# Mutating an antibody Fv against a lipocalin-like domain-containing protein

The target was a lipocalin-like domain-containing protein from a Methylococcaceae bacterium.

Target sequence: MKFIKLIIITSLMVPFTANAETALNQSDILGSWNLNWEANNPTGEGANSGSNFETTWSFKSDGSMTSSSINFDPNTRVKNFSATLKYRIEDGKLIKQVAPGRSTEDSCAAVEMNGSDLLLKCRFRYFSLTKK

Starting heavy (HC) and light (LC) chains, each numbered sequentially: VH: EVQLVESGGNLVQPGGSLRLSCEVSGFRLSDYDMSWVRQAPGQGLEWLSIIYVDGEISYAESVKDRFTISRPDSKNTLYLQMNSLRAEDTGTYFCARALSKYILAMDVWGQGTTVTVSS VL: DIQMTQSPSSLSASVGDRVTITCQASQDISNNLNWYQQKPGKAPKLLIYGASNLDTGVSSKFSGSGSGTHFTLTISSLQPEDIATYYCQQYESIPLSFGGGTKVEIK

Modelled complex:
């Protein structure tokens, strides 16, 4: 699966055609997703790589999601954490709280969705996700 | 070593102004959400303001329109401009760093600077 | 706005006692709750974040539990260095808010 993600990143250099903001339904995102990377670009170049974090986004039908991280770095201050955010689907886009305690929302379009892989384009960042 | 050092606390008359500074070291200020928290003598903690990594700002209602948080790009210093000060603004003012953008837990605090608003 | 009610407001206990402090939120905050220790004349120190996660370097005598609206901080064996005021703080929504504090003393 991580192998396939690297190959898919290479395939993302082949046009994800400009057709590709796919309208999301809630059913498309329910459940748990591994966060592969986040970056200011659609290919993941310069993304945080050397982190010992594994991050999971989990979407529930009640309009809540969690961001849960497991940190394997024995020297880190933060070992495990989880945050709960509100989300909804509007006009085919994922609308989510940016972080707990903020009313500011992020608006994310699916710029690739193929089987278990999802690339979200949000206000300032791209998020690459793989369904668990 | 990660440190926050507040300064600028003083005695001031009601209606006066003060600017508090929070100098940071050991981390890049622009990478973290930052907060001001105050404590009146003998009282509990009161959150005042936060500036997020993306530049958005929120204030407690008690200080909205009187206080301004800022984080100029060229300095590693957080500021709190306080105008129209009232007796109830008397207290110790702390700057604090949030643990992460998802966990608004203040994991680093300064020692505080004391503001007294009195005639 | 979310009100945080801490109880008790103060307590005295003997060295070695198990101490429990509670914090109640006026609405569901999930696990978005932190605990701080503040010794006299000092800045607050983070103990527990996200209801139950111990901050690095904090003694395992401290533990946190709860979700939703009811939360507890437990000190398993009270020692003199634990004399402090303890605060809960929610981060479910702005404005962030603290409980009123619990002052812990040794008999």
């Amino acid at each position: 699966m991580k192998f396939i993600k690297l190959i898919i990143i290479t395939s993302l250099m082949v046009p994800f055609t400009a057709n590709a903001e796919t309208a999301l339904n809630q059913s498309d995102i329910l459940g748990s997703w591994n966060l592969n990377w986040e970056a200011n670009n659609p290919t993941g170049e310069g993304a945080n790589s050397g982190s010992n974090f594994e991050t999971t986004w989990s979407f529930k039908s009640d309009g809540s999601m969690t961001s849960s991280s497991i940190n394997f770095d024995p020297n880190t201050r933060v070992k495990n954490f989880s945050a709960t955010l509100k989300y909804r689907i509007e006009d085919g886009k994922l609308i989510k709280q940016v972080a707990p305690g903020r009313s500011t929302e992020d608006s994310c379009a699916a710029v690739e969705m193929n089987g278990s892989d999802l690339l979200l384009k949000c206000r300032f960042r791209y998020f690459s996700l793989t369904k668990k | 070593e990660v440190q926050l050092v507040e300064s600028g606390g003083n005695l001031v008359q009601p209606g006066g102004s003060l600017r508090l500074s929070c100098e940071v070291s050991g981390f890049r200020l622009s990478d973290y959400d930052m907060s001001w928290v105050r404590q009146a003598p003998g009282q509990g903690l009161e959150w005042l303001s936060i500036i997020y990594v993306d530049g958005e700002i929120s204030y407690a209602e008690s200080v909205k329109d009187r206080f301004t948080i800022s984080r100029p790009d060229s300095k590693n210093t957080l500021y709190l401009q306080m105008n129209s000060l009232r007796a109830e603004d008397t207290g110790t003012y702390f700057c604090a760093r949030a643990l992460s953008k998802y966990i608004l837990a203040m994991d680093v605090w300064g020692q505080g600077t004391t503001v007294t608003v009195s005639s | 706005d979310i009100q945080m009610t801490q109880s008790p407001s103060s307590l005295s206990a003997s060295v070695g006692d198990r101490v429990t402090i509670t914090c109640q939120a006026s609405q569901d905050i999930s696990n978005n709750l932190n605990w701080y220790q503040q010794k006299p004349g000092k800045a607050p120190k983070l103990l527990i974040y996200g209801a139950s996660n111990l901050d690095t370097g904090v003694s395992s005598k401290f533990s946190g539990s709860g979700s939703g609206t009811h939360f507890t901080l437990t000190i398993s064996s009270l020692q003199p260095e634990d004399i402090a005021t303890y605060y809960c703080q929610q981060y479910e929504s702005i404005p962030l808010s603290f409980g009123g504090g619990t002052k812990v003393e040794i008999k």

All structures and outcomes here were computed, and none was confirmed by experiment.

## HC D54S and LC S30A/T56Y

These mutations fell in CDR-H2, CDR-L1 and CDR-L2, whose original contacts were unknown because the starting Fv could not be placed reliably. The variant was predicted to bind less strongly than the parent sequence and was dropped. Its placement was also uncertain, leaving no structural explanation.

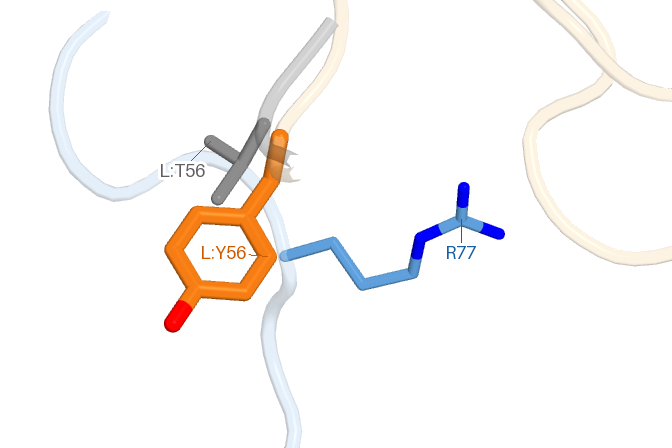
LC T56Y near target Arg77, with the old binder laid onto the new pose, the old side chain gray, the new one orange and the target blue. Only one of the repeated predictions is pictured each time, with dashes for its possible hydrogen bonds; the description keeps to bonds found in a majority of the models.

## HC S100I and LC N32Q

HC Ser100 in CDR-H3 and LC Asn32 in CDR-L1 likewise had no assignable partners. With both replaced, affinity was expected to increase, and the variant became the parent sequence. HC Ile100 rested against target Val78 and Phe81, while LC Gln32 hydrogen-bonded to the backbone of target Thr84 and touched Pro100. Added hydrophobic surface, a longer-reaching amide or both may have settled the complex.

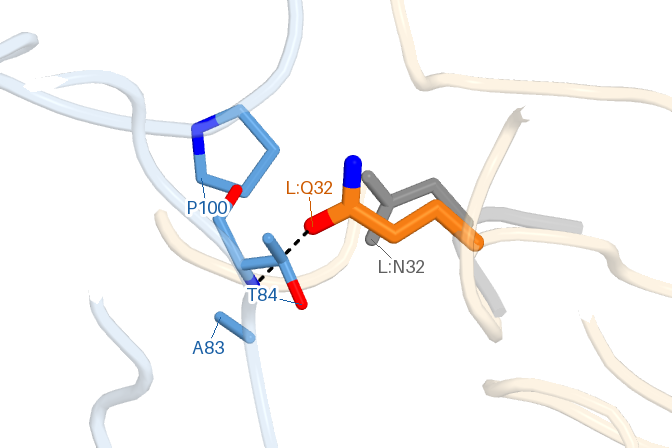
LC N32Q beside target Ala83, Thr84 and Pro100.

## HC Y52D/S58D/K101P

In CDR-H2, Tyr52 lay against target Arg102 and Ser58 had no consistent partner; HC Lys101 grazed target Val98, Ala99 and Pro100. The mutations sharply reduced predicted affinity and were discarded. No dependable pose emerged. Proline restricts the backbone and may have distorted CDR-H3, but its effect was not isolated.

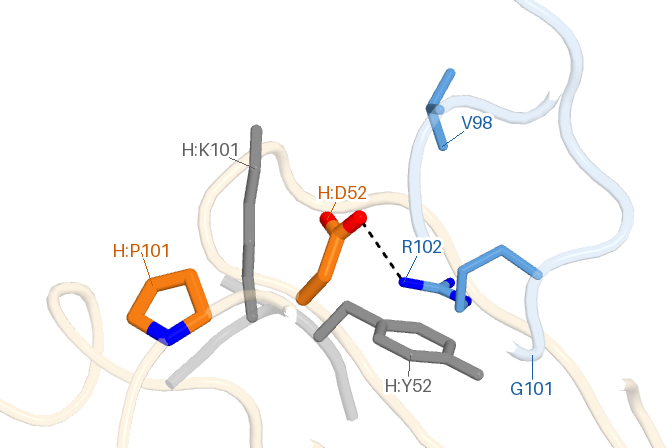
HC Y52D/K101P with target Val98, Gly101 and Arg102.

## LC Y49W/I94T

LC Tyr49, in the framework, contacted target Val78 and hydrogen-bonded to the Asn80 backbone. LC Ile94, in CDR-L3, shared a backbone hydrogen bond with target Gly101. Modelled binding was far weaker than for the parent sequence, which was retained. The variant's position was too uncertain to reveal why.

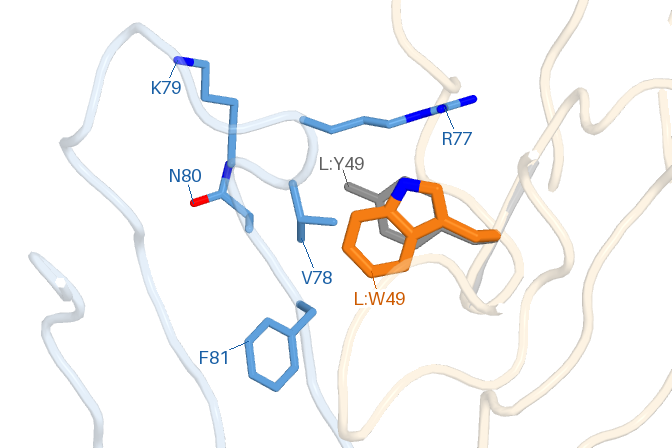
LC Y49W laid onto the earlier pose, near target Val78, Asn80 and Phe81.

## HC E56W/D107E and LC N53T

HC Glu56 formed a salt bridge with target Arg102 and a hydrogen bond with Thr104. HC Asp107 paired with target Arg77, and LC Asn53 skimmed target Asn80. With these mutations, affinity was expected to fall steeply, so they were dropped. The new contacts could not be resolved, though removing one carboxylate and shifting another plausibly disturbed the arginine pairings.

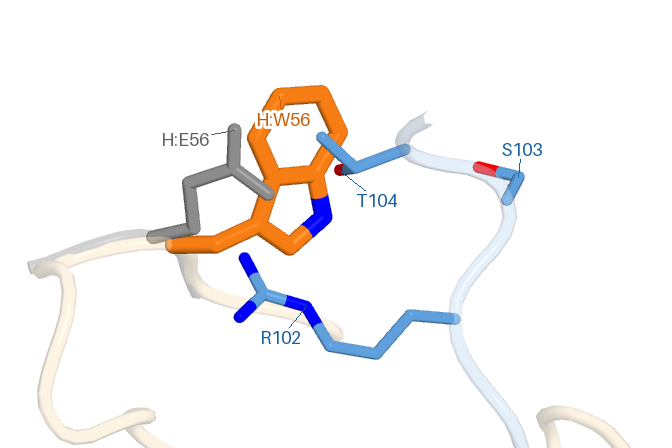
HC E56W laid onto the earlier pose, beside target Arg102, Ser103 and Thr104.

## HC S58D/Y102V

HC Ser58 made no lasting contact, whereas HC Tyr102 in CDR-H3 lay across target Phe81, Ala99 and Pro100. The pair greatly reduced computed affinity and was not kept. Losing the aromatic ring may have mattered in this background, but there was no trustworthy pose to check that against.

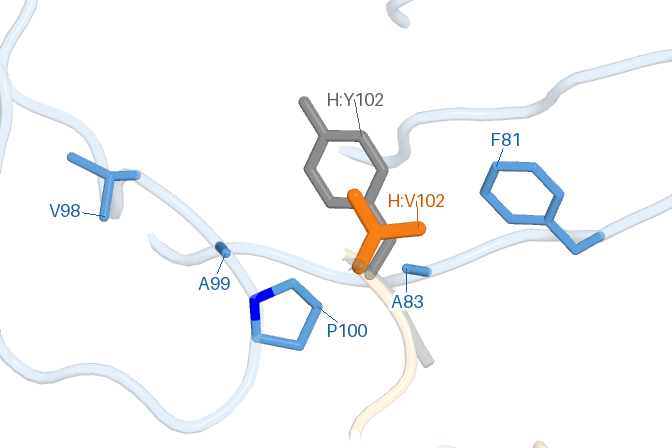
HC Y102V with target Phe81, Ala83, Ala99 and Pro100.

## HC S58D and LC E92D

The mutation of the unengaged HC Ser58 returned alongside a shortening of LC Glu92, whose backbone hydrogen-bonded to that of target Gly101. This variant was predicted to bind more strongly than the parent sequence and replaced it. LC Asp92 kept the backbone bond, and HC Asp58 still had no regular partner, so these contacts did not explain the gain.

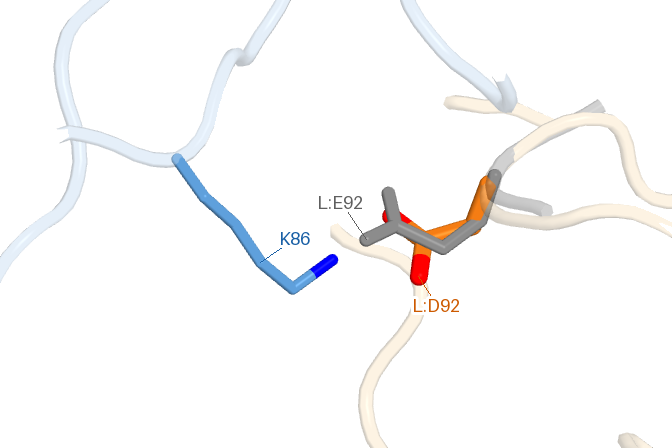
LC E92D near target Lys86.

## HC I103G and LC S30A/N31T

HC Ile103 leaned on target Phe81. LC Ser30 touched and hydrogen-bonded to target Thr84, while LC Asn31 brushed target Ser82 and Thr84. After these changes, affinity was expected to drop heavily, and the parent sequence stood. The complex became poorly defined. Glycine removes a hydrophobic side chain and loosens the backbone, and alanine lacks serine's hydroxyl, so either could have contributed.

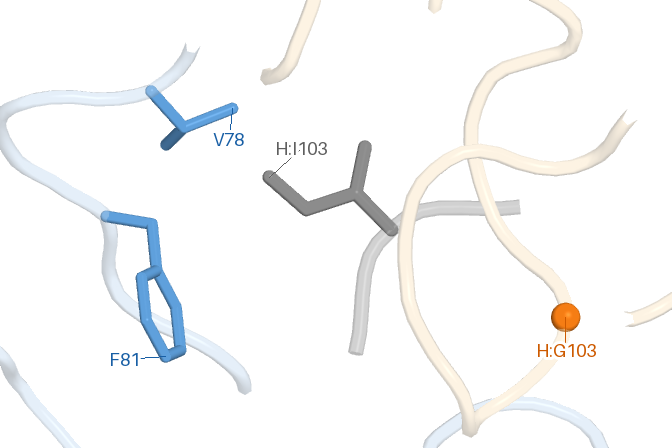
HC I103G laid onto the earlier pose, beside target Val78 and Phe81.

## LC Y91S/S93G

In CDR-L3, Tyr91 sat against target Pro100 and Ser93 only just reached target Gly101. The mutations reduced predicted affinity and were set aside. Both smaller residues made only glancing contact. HC Tyr102 gained target Ser67, but HC Leu99 and Asp107 lost packing against target Arg77, and LC Ser30 lost its hydrogen bond to target Thr84. Aromatic rings fit well against proline, so removing one may have loosened the wider interface.

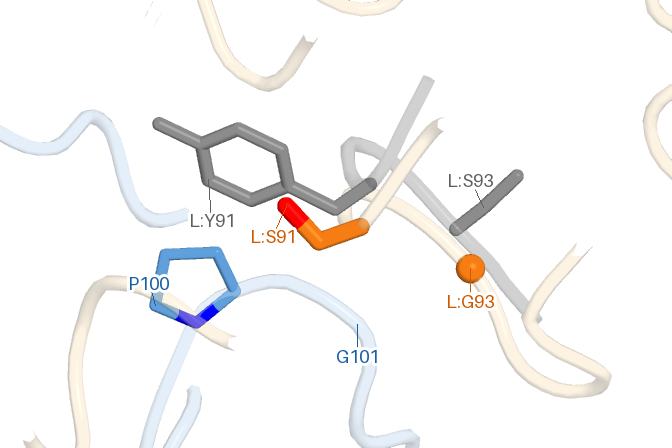
LC Y91S/S93G with target Pro100 and Gly101.

## HC Y102M and LC Y49Q/Y91I

HC Tyr102 covered target Phe81, Ala83, Ala99 and Pro100, while LC Tyr49 and Tyr91 met target Val78 and Pro100, respectively. The variant was modelled as binding much less strongly than the parent sequence and was rejected. It had no settled orientation. The replacements may have fitted these nonpolar surfaces less well, although no single one could be blamed.

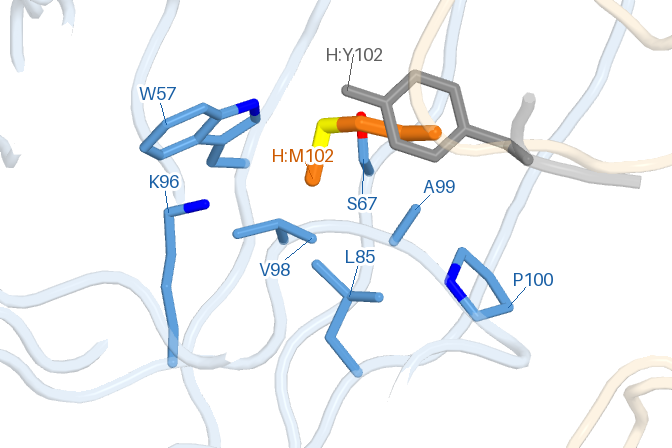
HC Y102M among target Trp57, Ser67, Leu85, Ala99 and Pro100.

## LC Y49F/Y91K

Again LC Tyr49 started against target Val78, and LC Tyr91 against target Pro100. With phenylalanine and lysine there, affinity was expected to decrease sharply, and neither was kept. No reliable contacts could be read. Every variant replacing LC Tyr91 had fared worse, suggesting that its ring mattered, though it was never changed alone.

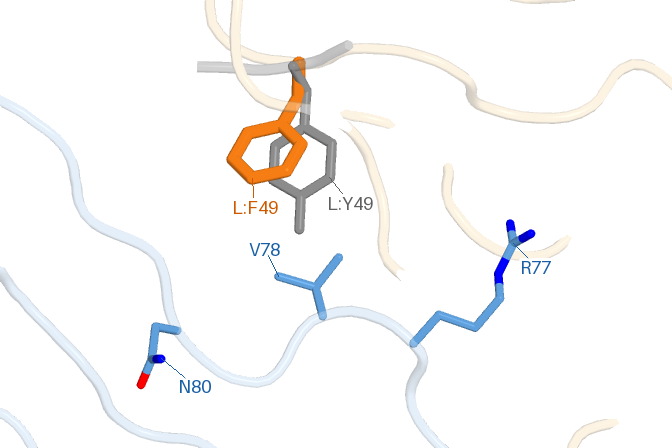
LC Y49F near target Arg77, Val78 and Asn80.

## HC Y52D and LC I94T

HC Tyr52 rested on target Arg102, and LC Ile94 bonded through its backbone to target Gly101. Together the mutations enhanced predicted affinity and were carried forward. HC Asp52 formed a salt bridge with target Arg102, LC Thr94 met target Ser103, HC Asp58 hydrogen-bonded to that serine, and HC Leu104 reached target Gly101.

HC Asp54 and Glu56 gave up their bridges to target Arg102, and HC Glu56 its bond to target Thr104, so the benefit probably came from a rearranged polar network. Both mutations had appeared in losing combinations; with HC Y52D and S58D now accepted, K101P looked the likeliest liability in their earlier trio.

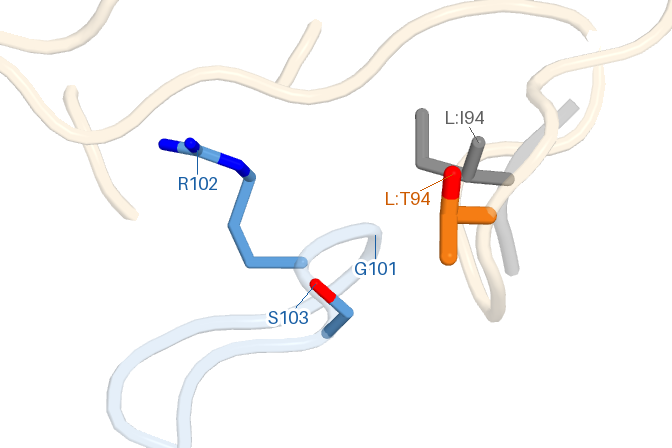
LC I94T beside target Gly101, Arg102 and Ser103.

## HC A98P/Y102V

In CDR-H3, Ala98 had no persistent partner, and Tyr102 spanned target Phe81, Ala83, Ala99 and Pro100. The variant was computed to bind more strongly and became the parent sequence. HC Pro98 made no steady contact, and HC Val102 kept the tyrosine's partners except target Ala99. HC Lys101, Ile103 and Asp107 lost packing, and that lysine approached the like-charged target Arg102.

The contacts did not account for the improvement. Since Y102V had earlier been part of a large loss, proline may have helped by shaping the loop, but the background had also changed.

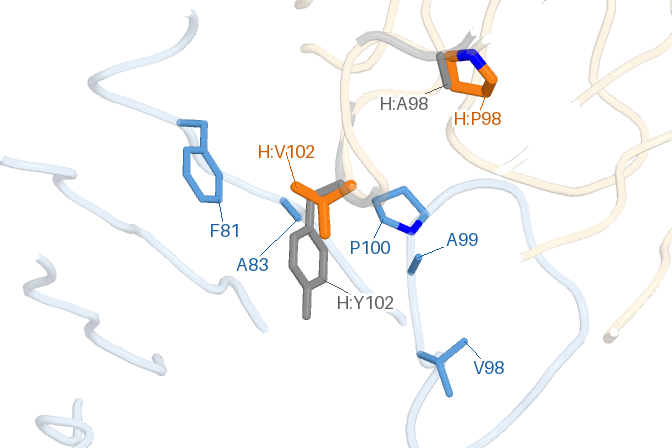
HC A98P/Y102V with target Phe81, Ala83, Ala99 and Pro100.

## HC L104N and LC S30I/S93A

HC Leu104 lay along target Gly101 and Arg102, LC Ser30 hydrogen-bonded to target Thr84, and LC Ser93 grazed target Lys86 and Gly101. With these replaced, affinity was expected to fall substantially, and the variant was dropped. HC Asn104 made only faint contact, and LC Ile30 touched target Thr84 without the hydrogen bond. Despite some gains elsewhere, LC Asp92 lost its salt bridge to target Lys86, and HC Val102 lost target Pro100. Poorer packing and missing hydroxyls may both have contributed.

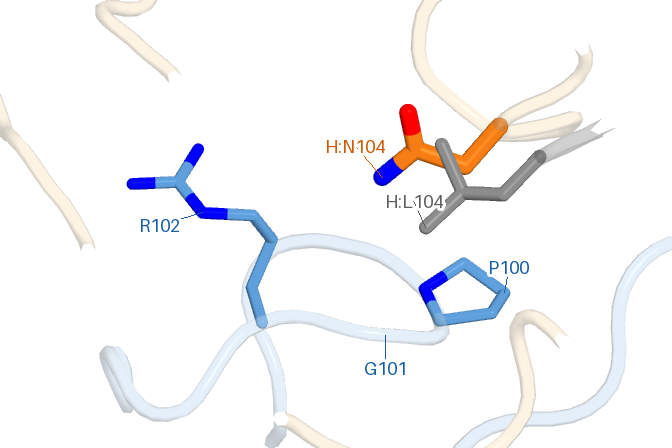
HC L104N beside target Pro100, Gly101 and Arg102.

## HC D54R/V102Y and LC Y49W

HC Asp54 had no stable partner, HC Val102 contacted target Phe81, Ala83 and Pro100, and LC Tyr49 now scarcely reached target Val78. The mutations enhanced predicted affinity and were kept. HC Arg54 lay against target Phe124, the restored HC Tyr102 regained target Ala99, and LC Trp49 covered target Val78 and Phe81.

HC Lys101 left target Arg102 for Val98 and Ala99, and HC Ile103 reached target Val78. Fuller nonpolar coverage and less repulsion probably helped. Y49W had fared badly with I94T before, yet both were now present, suggesting that their value depended on the surrounding sequence.

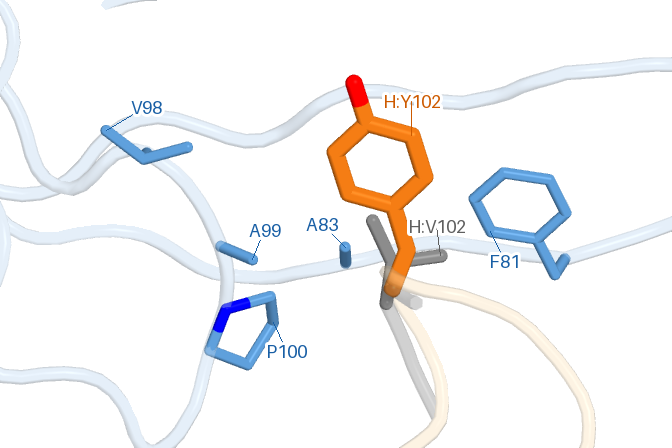
HC V102Y with target Phe81, Ala83, Ala99 and Pro100.

## The resulting design and what the predictions favored

That last variant was the best overall, with a confidently modelled interface and far stronger predicted binding than the start. It carried HC Y52D/D54R/S58D/A98P/S100I and LC N32Q/Y49W/E92D/I94T.

Final sequence: VH: EVQLVESGGNLVQPGGSLRLSCEVSGFRLSDYDMSWVRQAPGQGLEWLSIIDVRGEIDYAESVKDRFTISRPDSKNTLYLQMNSLRAEDTGTYFCARPLIKYILAMDVWGQGTTVTVSS VL: DIQMTQSPSSLSASVGDRVTITCQASQDISNQLNWYQQKPGKAPKLLIWGASNLDTGVSSKFSGSGSGTHFTLTISSLQPEDIATYYCQQYDSTPLSFGGGTKVEIK

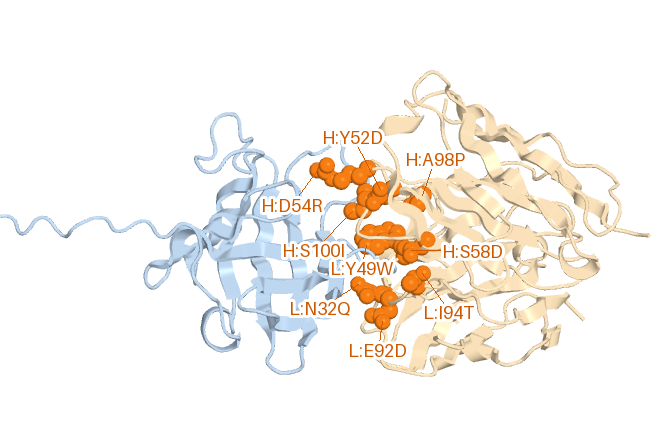
The whole final complex, with the target pale blue, the binder pale orange and side chains that differ from the start as orange spheres.

The predictions favored large nonpolar side chains over target Val78 and Phe81, supplied by HC Ile100, HC Ile103 and LC Trp49. The target loop from Ala99 to Arg102 was covered by LC Tyr91, HC Leu104 and HC Tyr102, where valine also served in one background.

Around that core, they favored acids facing the target's basic residues: HC Asp52 and Asp58 at Arg102, HC Glu56 at Arg123, HC Asp107 and LC Asp55 at Arg77, and LC Asp92 at Lys86. Target Thr84 suited hydrogen-bonding partners, here LC Ser30 and Gln32.

The predictions disfavored combinations that removed the LC Tyr91 ring or LC Ser30 hydroxyl, stripped hydrophobic surface from HC Ile103 or Leu104, altered HC Glu56 and Asp107, or put proline at HC position 101. Because mutations always came in groups, each of these preferences remained an inference.